The target was a cyclophilin TM1367-like domain-containing protein: MSEKALIKTGHYNIEIDFLDTHTAKVIYSMLPIIGKVNFWGNEVYFYTDLKIKIEKEARQIVEKGEIAYWPQGDAIAIGYGPTPISINQEIRLASDCNIWATTEFDLELLNSLKEQQEIIITNEKNL

The starting binder was this nanobody, numbered sequentially: EVQLVESGGGLVQAGDSLRLSCTASGRISDAFYVAWFRQAPGKEREFVSVISHLLRTIDYADSVRGRFSISADSAKNTVYLQMNSLKPEDTAVYYCAVRWELLDGTLDTEEDYDHWGQGTQVTVSS

This is the structural model for those sequences.
Amino acid sequence: MSEKALIKTGHYNIEIDFLDTHTAKVIYSMLPIIGKVNFWGNEVYFYTDLKIKIEKEARQIVEKGEIAYWPQGDAIAIGYGPTPISINQEIRLASDCNIWATTEFDLELLNSLKEQQEIIITNEKNL
Amino acid sequence: EVQLVESGGGLVQAGDSLRLSCTASGRISDAFYVAWFRQAPGKEREFVSVISHLLRTIDYADSVRGRFSISADSAKNTVYLQMNSLKPEDTAVYYCAVRWELLDGTLDTEEDYDHWGQGTQVTVSS
């Protein structure tokens, strides 16, 4: 719970707080993680080389500020509003995902990114 | 609601190539799967190829594997079917279809897909 990192993309530096989950521990040990932005409705996601199994507490519907890992596509997924399969205003991911971190950053600002923009998760000490 | 429009069909000779396009009124990359099917006169509609943007997977029917290539260009909001080494038996109406949700299966039947275009005719003369 004390572990933190940054997601850097575009002009944003997004502080995230790691949860106490297996997925969070694996991701922390694999930093830095670098990818390219993809959009799916009001979701930014990027592919990784991670191979993490789905966890018992996985959810398809998330709250804004929750940072997820999508086992079906080996991707980090950040939902901040309705997606193509959402009912009403829910944040519905493609399938059950492992929640591994949270942020207070205003994630709706991610709409200003472009497809294929670089995105990095890093735990640099002087962040 | 999404509308799908196929284009690029026509009359060609055996051995020729054609590229079909499928465009959507919404973002095509929002569809979990985009597929091509075809229907020859007097036959059932049959699977040709499928691409999943989110899963980064591609598959083909055996009859077209190695000759046809499916691809996507999200910037142009288009999915393509490049058809090389065309044969008279490739003559058909070609349909684009989308599925919005993840499916654990082969994705090779009509019932797997939620929305369909109107089709484009491809005729290959010998």

Every structure, gain and loss described here was estimated by computation, and none was measured.

The first step paired R27D in CDR1 with L55F in CDR2, and predicted affinity decreased sharply. The binder's Arg27 had brushed the target's Phe39, Trp40, Gly41 and Glu115, while its Leu55 had rested against target Trp70 and Gln72. The variant could not be placed reliably. A negative charge near Glu115 or a bulky ring near Trp70 might have been responsible.

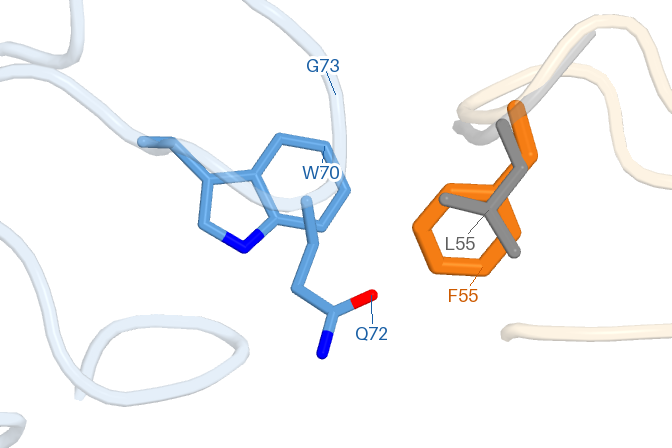
L55F, laid onto the earlier pose beside target Trp70, Gln72 and Gly73, with the old side chain gray, the new one orange and target residues blue. These views use one predicted model apiece and draw its polar contacts as dashes; the discussion ignores those that don't recur across predictions.

With the starting design still the template, R27I alone was far inferior by the score. Again no dependable pose emerged. Light as the arginine's contacts were, its positive charge may have mattered near the target's Glu115, and neither isoleucine nor aspartate could supply that.

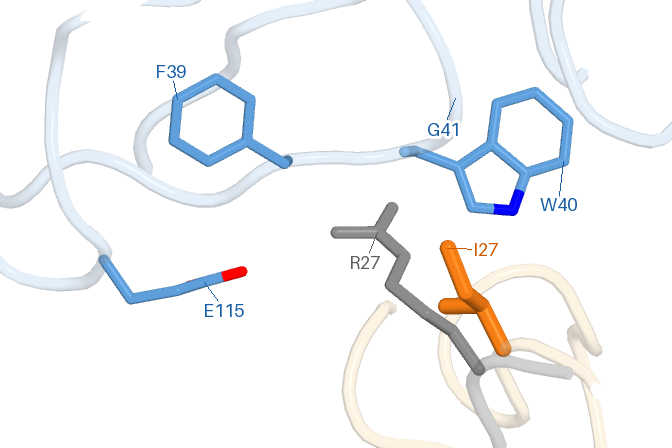
R27I, laid onto the earlier pose near target Phe39, Trp40, Gly41 and Glu115.

Next came F32W in CDR1 with L54F in CDR2, and a large decrease in predicted affinity. The binder's Phe32 had lain against target Trp70 and Ala94, and its Leu54 against target Trp40 and Trp70. Enlarging both neighbours of Trp70 may have crowded the site, though there was no trustworthy pose to confirm it.

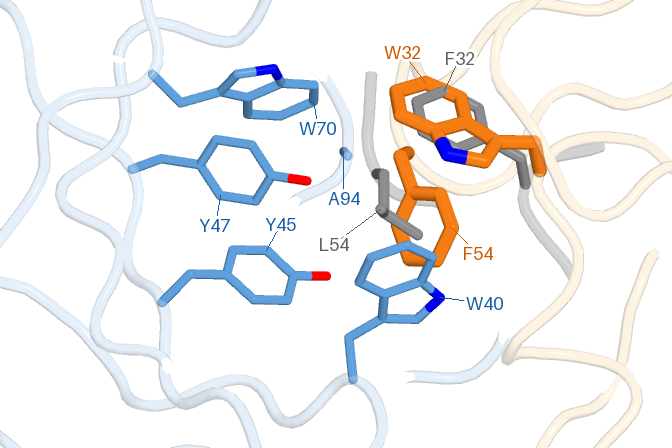
L54F and F32W among target Trp40, Tyr45, Tyr47, Trp70 and Ala94.

The following step made the edit D30W in CDR1, and predicted affinity increased. The binder's Asp30 had formed a backbone hydrogen bond to target Trp40 and leaned on target Pro84. Tryptophan kept those contacts, spread across the target's Phe39, Trp40 and Gly41, and added a hydrogen bond to the Phe39 backbone. A broad ring with its own hydrogen-bond donor seemed well suited to this patch of aromatic residues and accessible backbone. This design became the template.

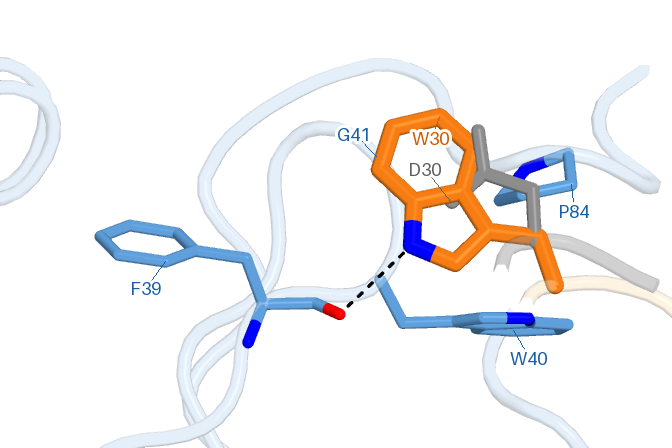
D30W with target Phe39, Trp40, Gly41 and Pro84.

Combining L54K with L55F gave a design far inferior by the score. In the template, Leu54 had touched target Trp40 and Tyr45, with a backbone hydrogen bond to Tyr47. Lysine retained these, reached the target's Trp70 and Ala94, and formed a salt bridge with its Glu43. The binder's Phe55 met the same partners as the leucine had, but its Phe32 lost target Trp70 and its Leu102 lost target Gln72. Perhaps the larger ring had displaced them.

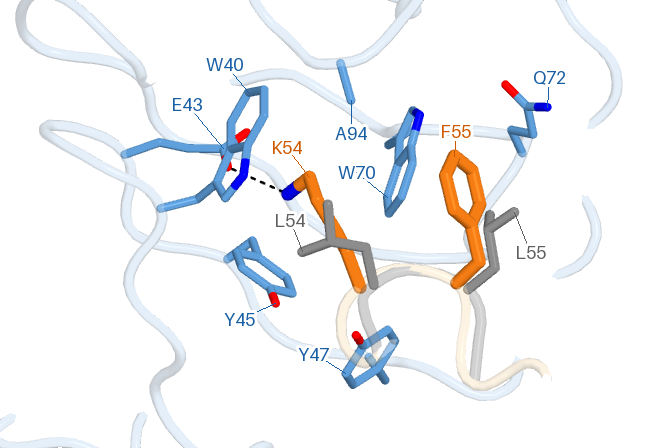
L54K and L55F with target Trp40, Glu43, Tyr45, Trp70 and Gln72.

Combining L54K with W100Y in CDR3 gave a design superior by the score. The binder's Lys54 again ran along target Trp40, Tyr45, Trp70 and Ala94 and paired with Glu43, as suits a long hydrocarbon stem with a charged tip. Its Trp100 had only grazed target Ile85, and Tyr100 lightly touched Trp40 and Pro84 as well. Neither edit was tested alone, so the credit could not be divided, but the contrast cast suspicion on L55F in the previous step. Both edits entered the template.

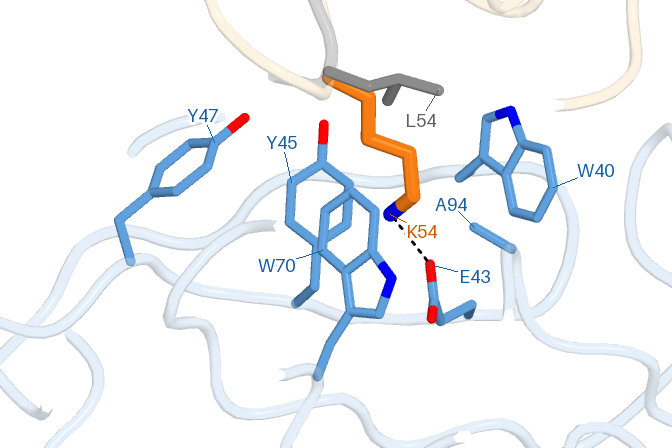
L54K with target Trp40, Glu43, Tyr45, Tyr47, Trp70 and Ala94.

When R56Q in CDR2 was joined with Y100Q, predicted affinity decreased steeply. The binder's Arg56 had lain against target Tyr47, and its Tyr100 had skimmed the target loop holding Pro84 and Ile85. Glutamine offered neither arginine's reach nor tyrosine's ring, but with the variant's placement uncertain, the contacts could not say which loss mattered.

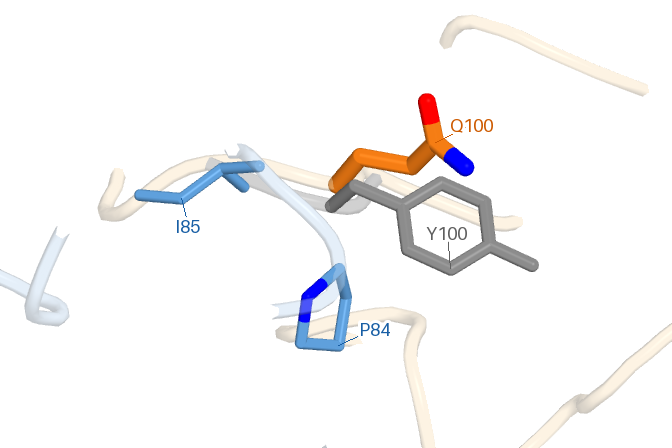
Y100Q beside target Pro84 and Ile85.

Then came F32V with T57S, and an increase in predicted affinity. The binder's Phe32 had contacted target Trp70 and Ala94, whereas the smaller valine settled against target Trp40. Meanwhile the binder's Leu102 moved from the target's Gln72 to its Ala94 and Ser95. Position 57 in CDR2 had no lasting contact before or after. A plausible reading was that valine made room for CDR3, although an indirect effect of the serine remained possible. Both edits were carried forward.

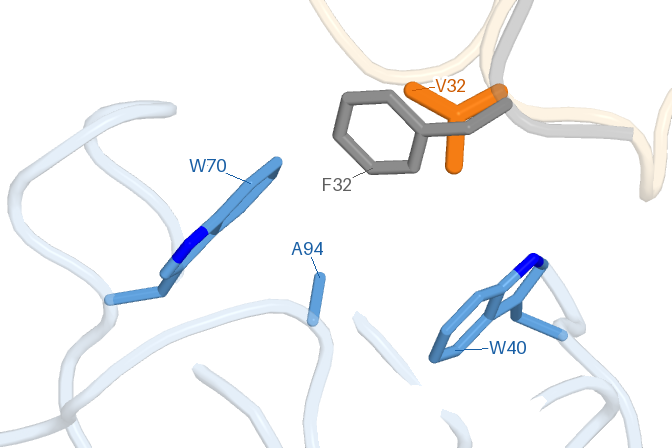
F32V with target Trp40, Trp70 and Ala94.

The CDR3 edits L102I and T106P together proved superior by the score. Where the binder's Leu102 had met target Ala94 and Ser95, isoleucine sat against Gln72 and Ala94. Neither threonine nor proline at binder position 106 engaged the target steadily. Isoleucine's branching may have fitted better, or proline may have stiffened the loop. The template took on both.

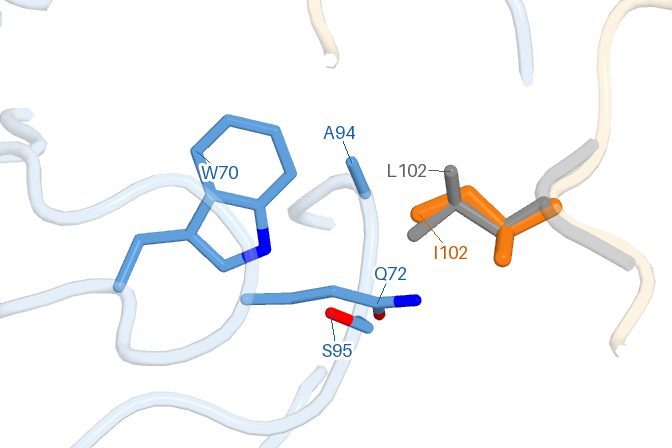
L102I with target Trp70, Gln72, Ala94 and Ser95.

With R27H and L55V, predicted affinity decreased greatly. By now the binder's Arg27 had formed a salt bridge with target Glu115, which a shorter, mostly neutral histidine would hardly preserve. Valine would also have had less reach than leucine toward target Trp70 and Gln72. The variant found no convincing pose, like the earlier variants lacking Arg27, though either edit could have contributed here.

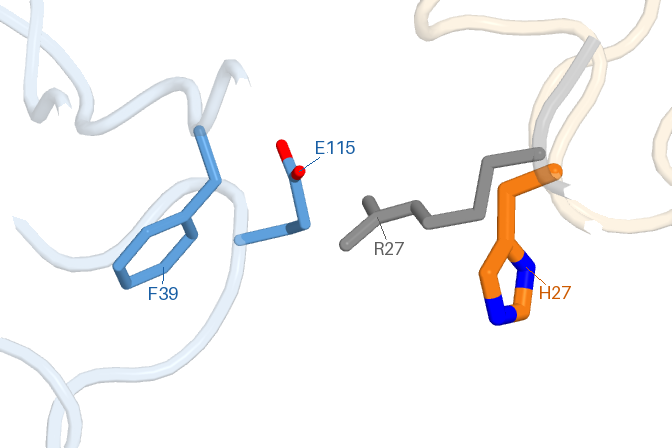
R27H, laid onto the earlier pose near target Phe39 and Glu115.

The step pairing W30L with R56L was far inferior by the score. The binder's Leu30 held on to target Trp40 and Pro84 but gave up Gly41 and Phe39, hydrogen bond included. Its Leu56 still touched target Tyr47 but lacked the hydrogen bond that the template's Arg56 made to the backbone of target Gly73. The binder's Tyr100 also came away from Pro84. Apparently, plain hydrophobic side chains were poor substitutes for ones that both covered surface and donated hydrogen bonds.

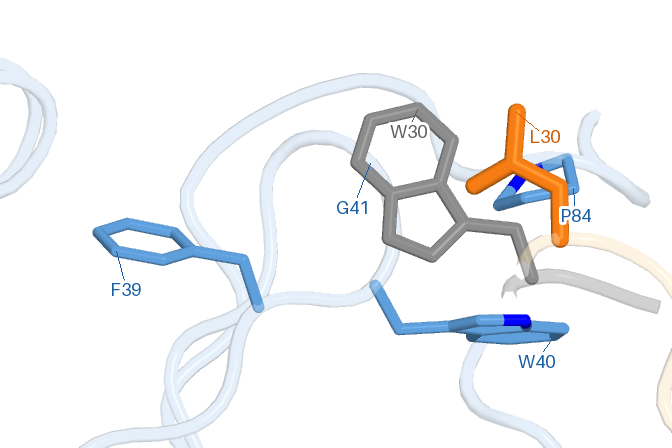
W30L with target Phe39, Trp40, Gly41 and Pro84.

After that, W30S and K54A brought a steep decrease in predicted affinity. The edits removed the ring that had covered the target from Phe39 to Gly41, along with the lysine that had reached its Glu43. No reliable pose remained, probably because such small side chains left much of the site uncovered.

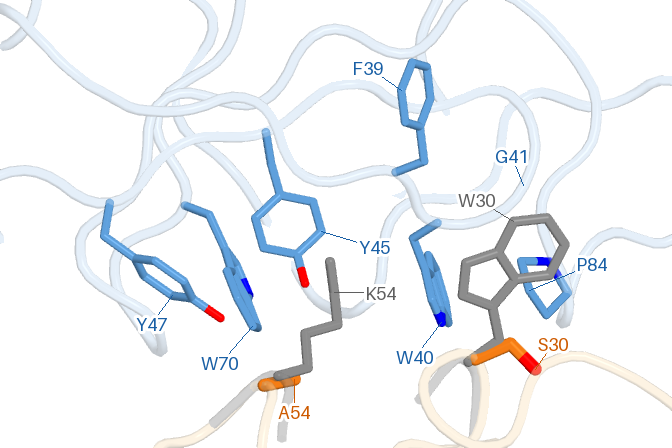
K54A and W30S, laid onto the earlier pose among target Phe39, Trp40, Tyr45, Trp70 and Pro84.

A design carrying W30F and I102F was also much inferior by the score. The binder's Phe30 preserved contact with target Trp40, Gly41 and Pro84, but lost both the packing and the hydrogen bond at Phe39. Its Phe102 kept target Gln72 and lost Ala94. An aromatic ring alone may not have sufficed at position 30, although the other edit could equally have caused the decline.

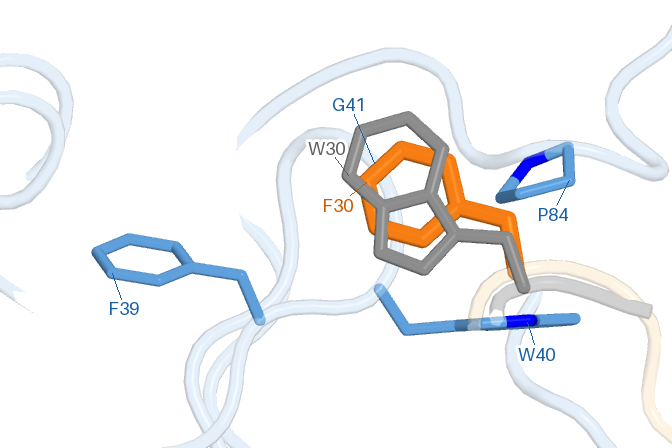
W30F with target Phe39, Trp40, Gly41 and Pro84.

I102Y was tried by itself, and predicted affinity decreased sharply. Tyrosine gained a hydrogen bond to target Gln72 and lay against that residue and Ser95, but gave up isoleucine's contact with target Ala94. This suggested that a compact hydrophobic fit beside Ala94 was worth more than an added hydrogen bond.

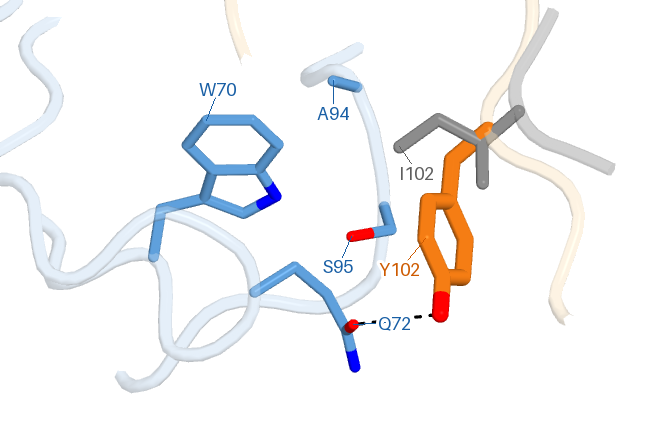
I102Y with target Trp70, Gln72, Ala94 and Ser95.

R56V, also by itself, was inferior by the score. Valine stayed against target Tyr47 but, like leucine before it, could not donate a hydrogen bond to the backbone of target Gly73. The arginine's long reach and polar tip therefore seemed to contribute, and the template stayed unchanged.

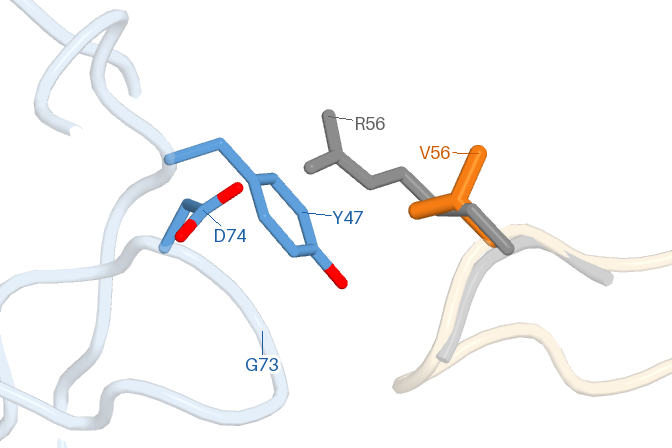
R56V with target Tyr47, Gly73 and Asp74.

The best design overall carried D30W, F32V, L54K, T57S, W100Y, L102I and T106P. It was far superior to the start by the score, and its interface was predicted with confidence. Its sequence was: EVQLVESGGGLVQAGDSLRLSCTASGRISWAVYVAWFRQAPGKEREFVSVISHKLRSIDYADSVRGRFSISADSAKNTVYLQMNSLKPEDTAVYYCAVRYEILDGPLDTEEDYDHWGQGTQVTVSS

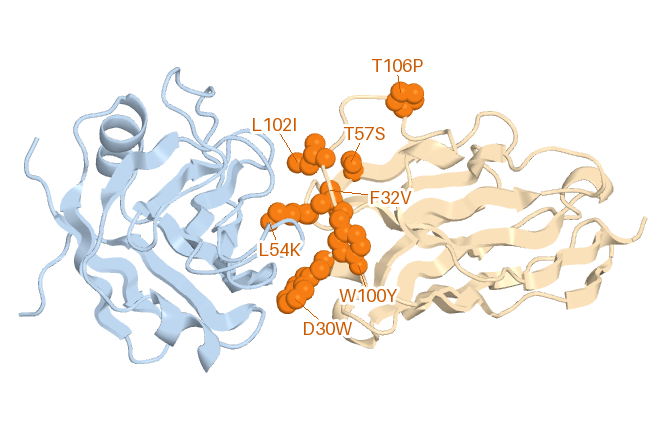
The whole final complex, with the target pale blue, the binder pale orange and the side chains that differ from the start as orange spheres.

So what did this target want from a binder? The predictions favored side chains that combined packing with a polar partner. Tryptophan at binder position 30 covered target Phe39, Trp40, Gly41 and Pro84 while bonding to the backbone. Lysine at 54 crossed the target's aromatic residues to its Glu43, and arginine at 56 lay on target Tyr47 while reaching Gly73. Arginine at 27 paired with target Glu115.

Around these, the favored binder had modest aliphatic side chains: Val32 by target Trp40, Leu55 by Trp70 and Gln72, and Ile102 by Gln72 and Ala94. Its Tyr100 met target Pro84, while its His53 and Glu101, never edited, contacted Tyr47 and Ile85 respectively. Many of these preferences rested on paired edits. With that caution, the predictions argued against removing the binder's positive charges at 27, 54 and 56, shrinking its Trp30, or placing aromatic rings at 55 and 102.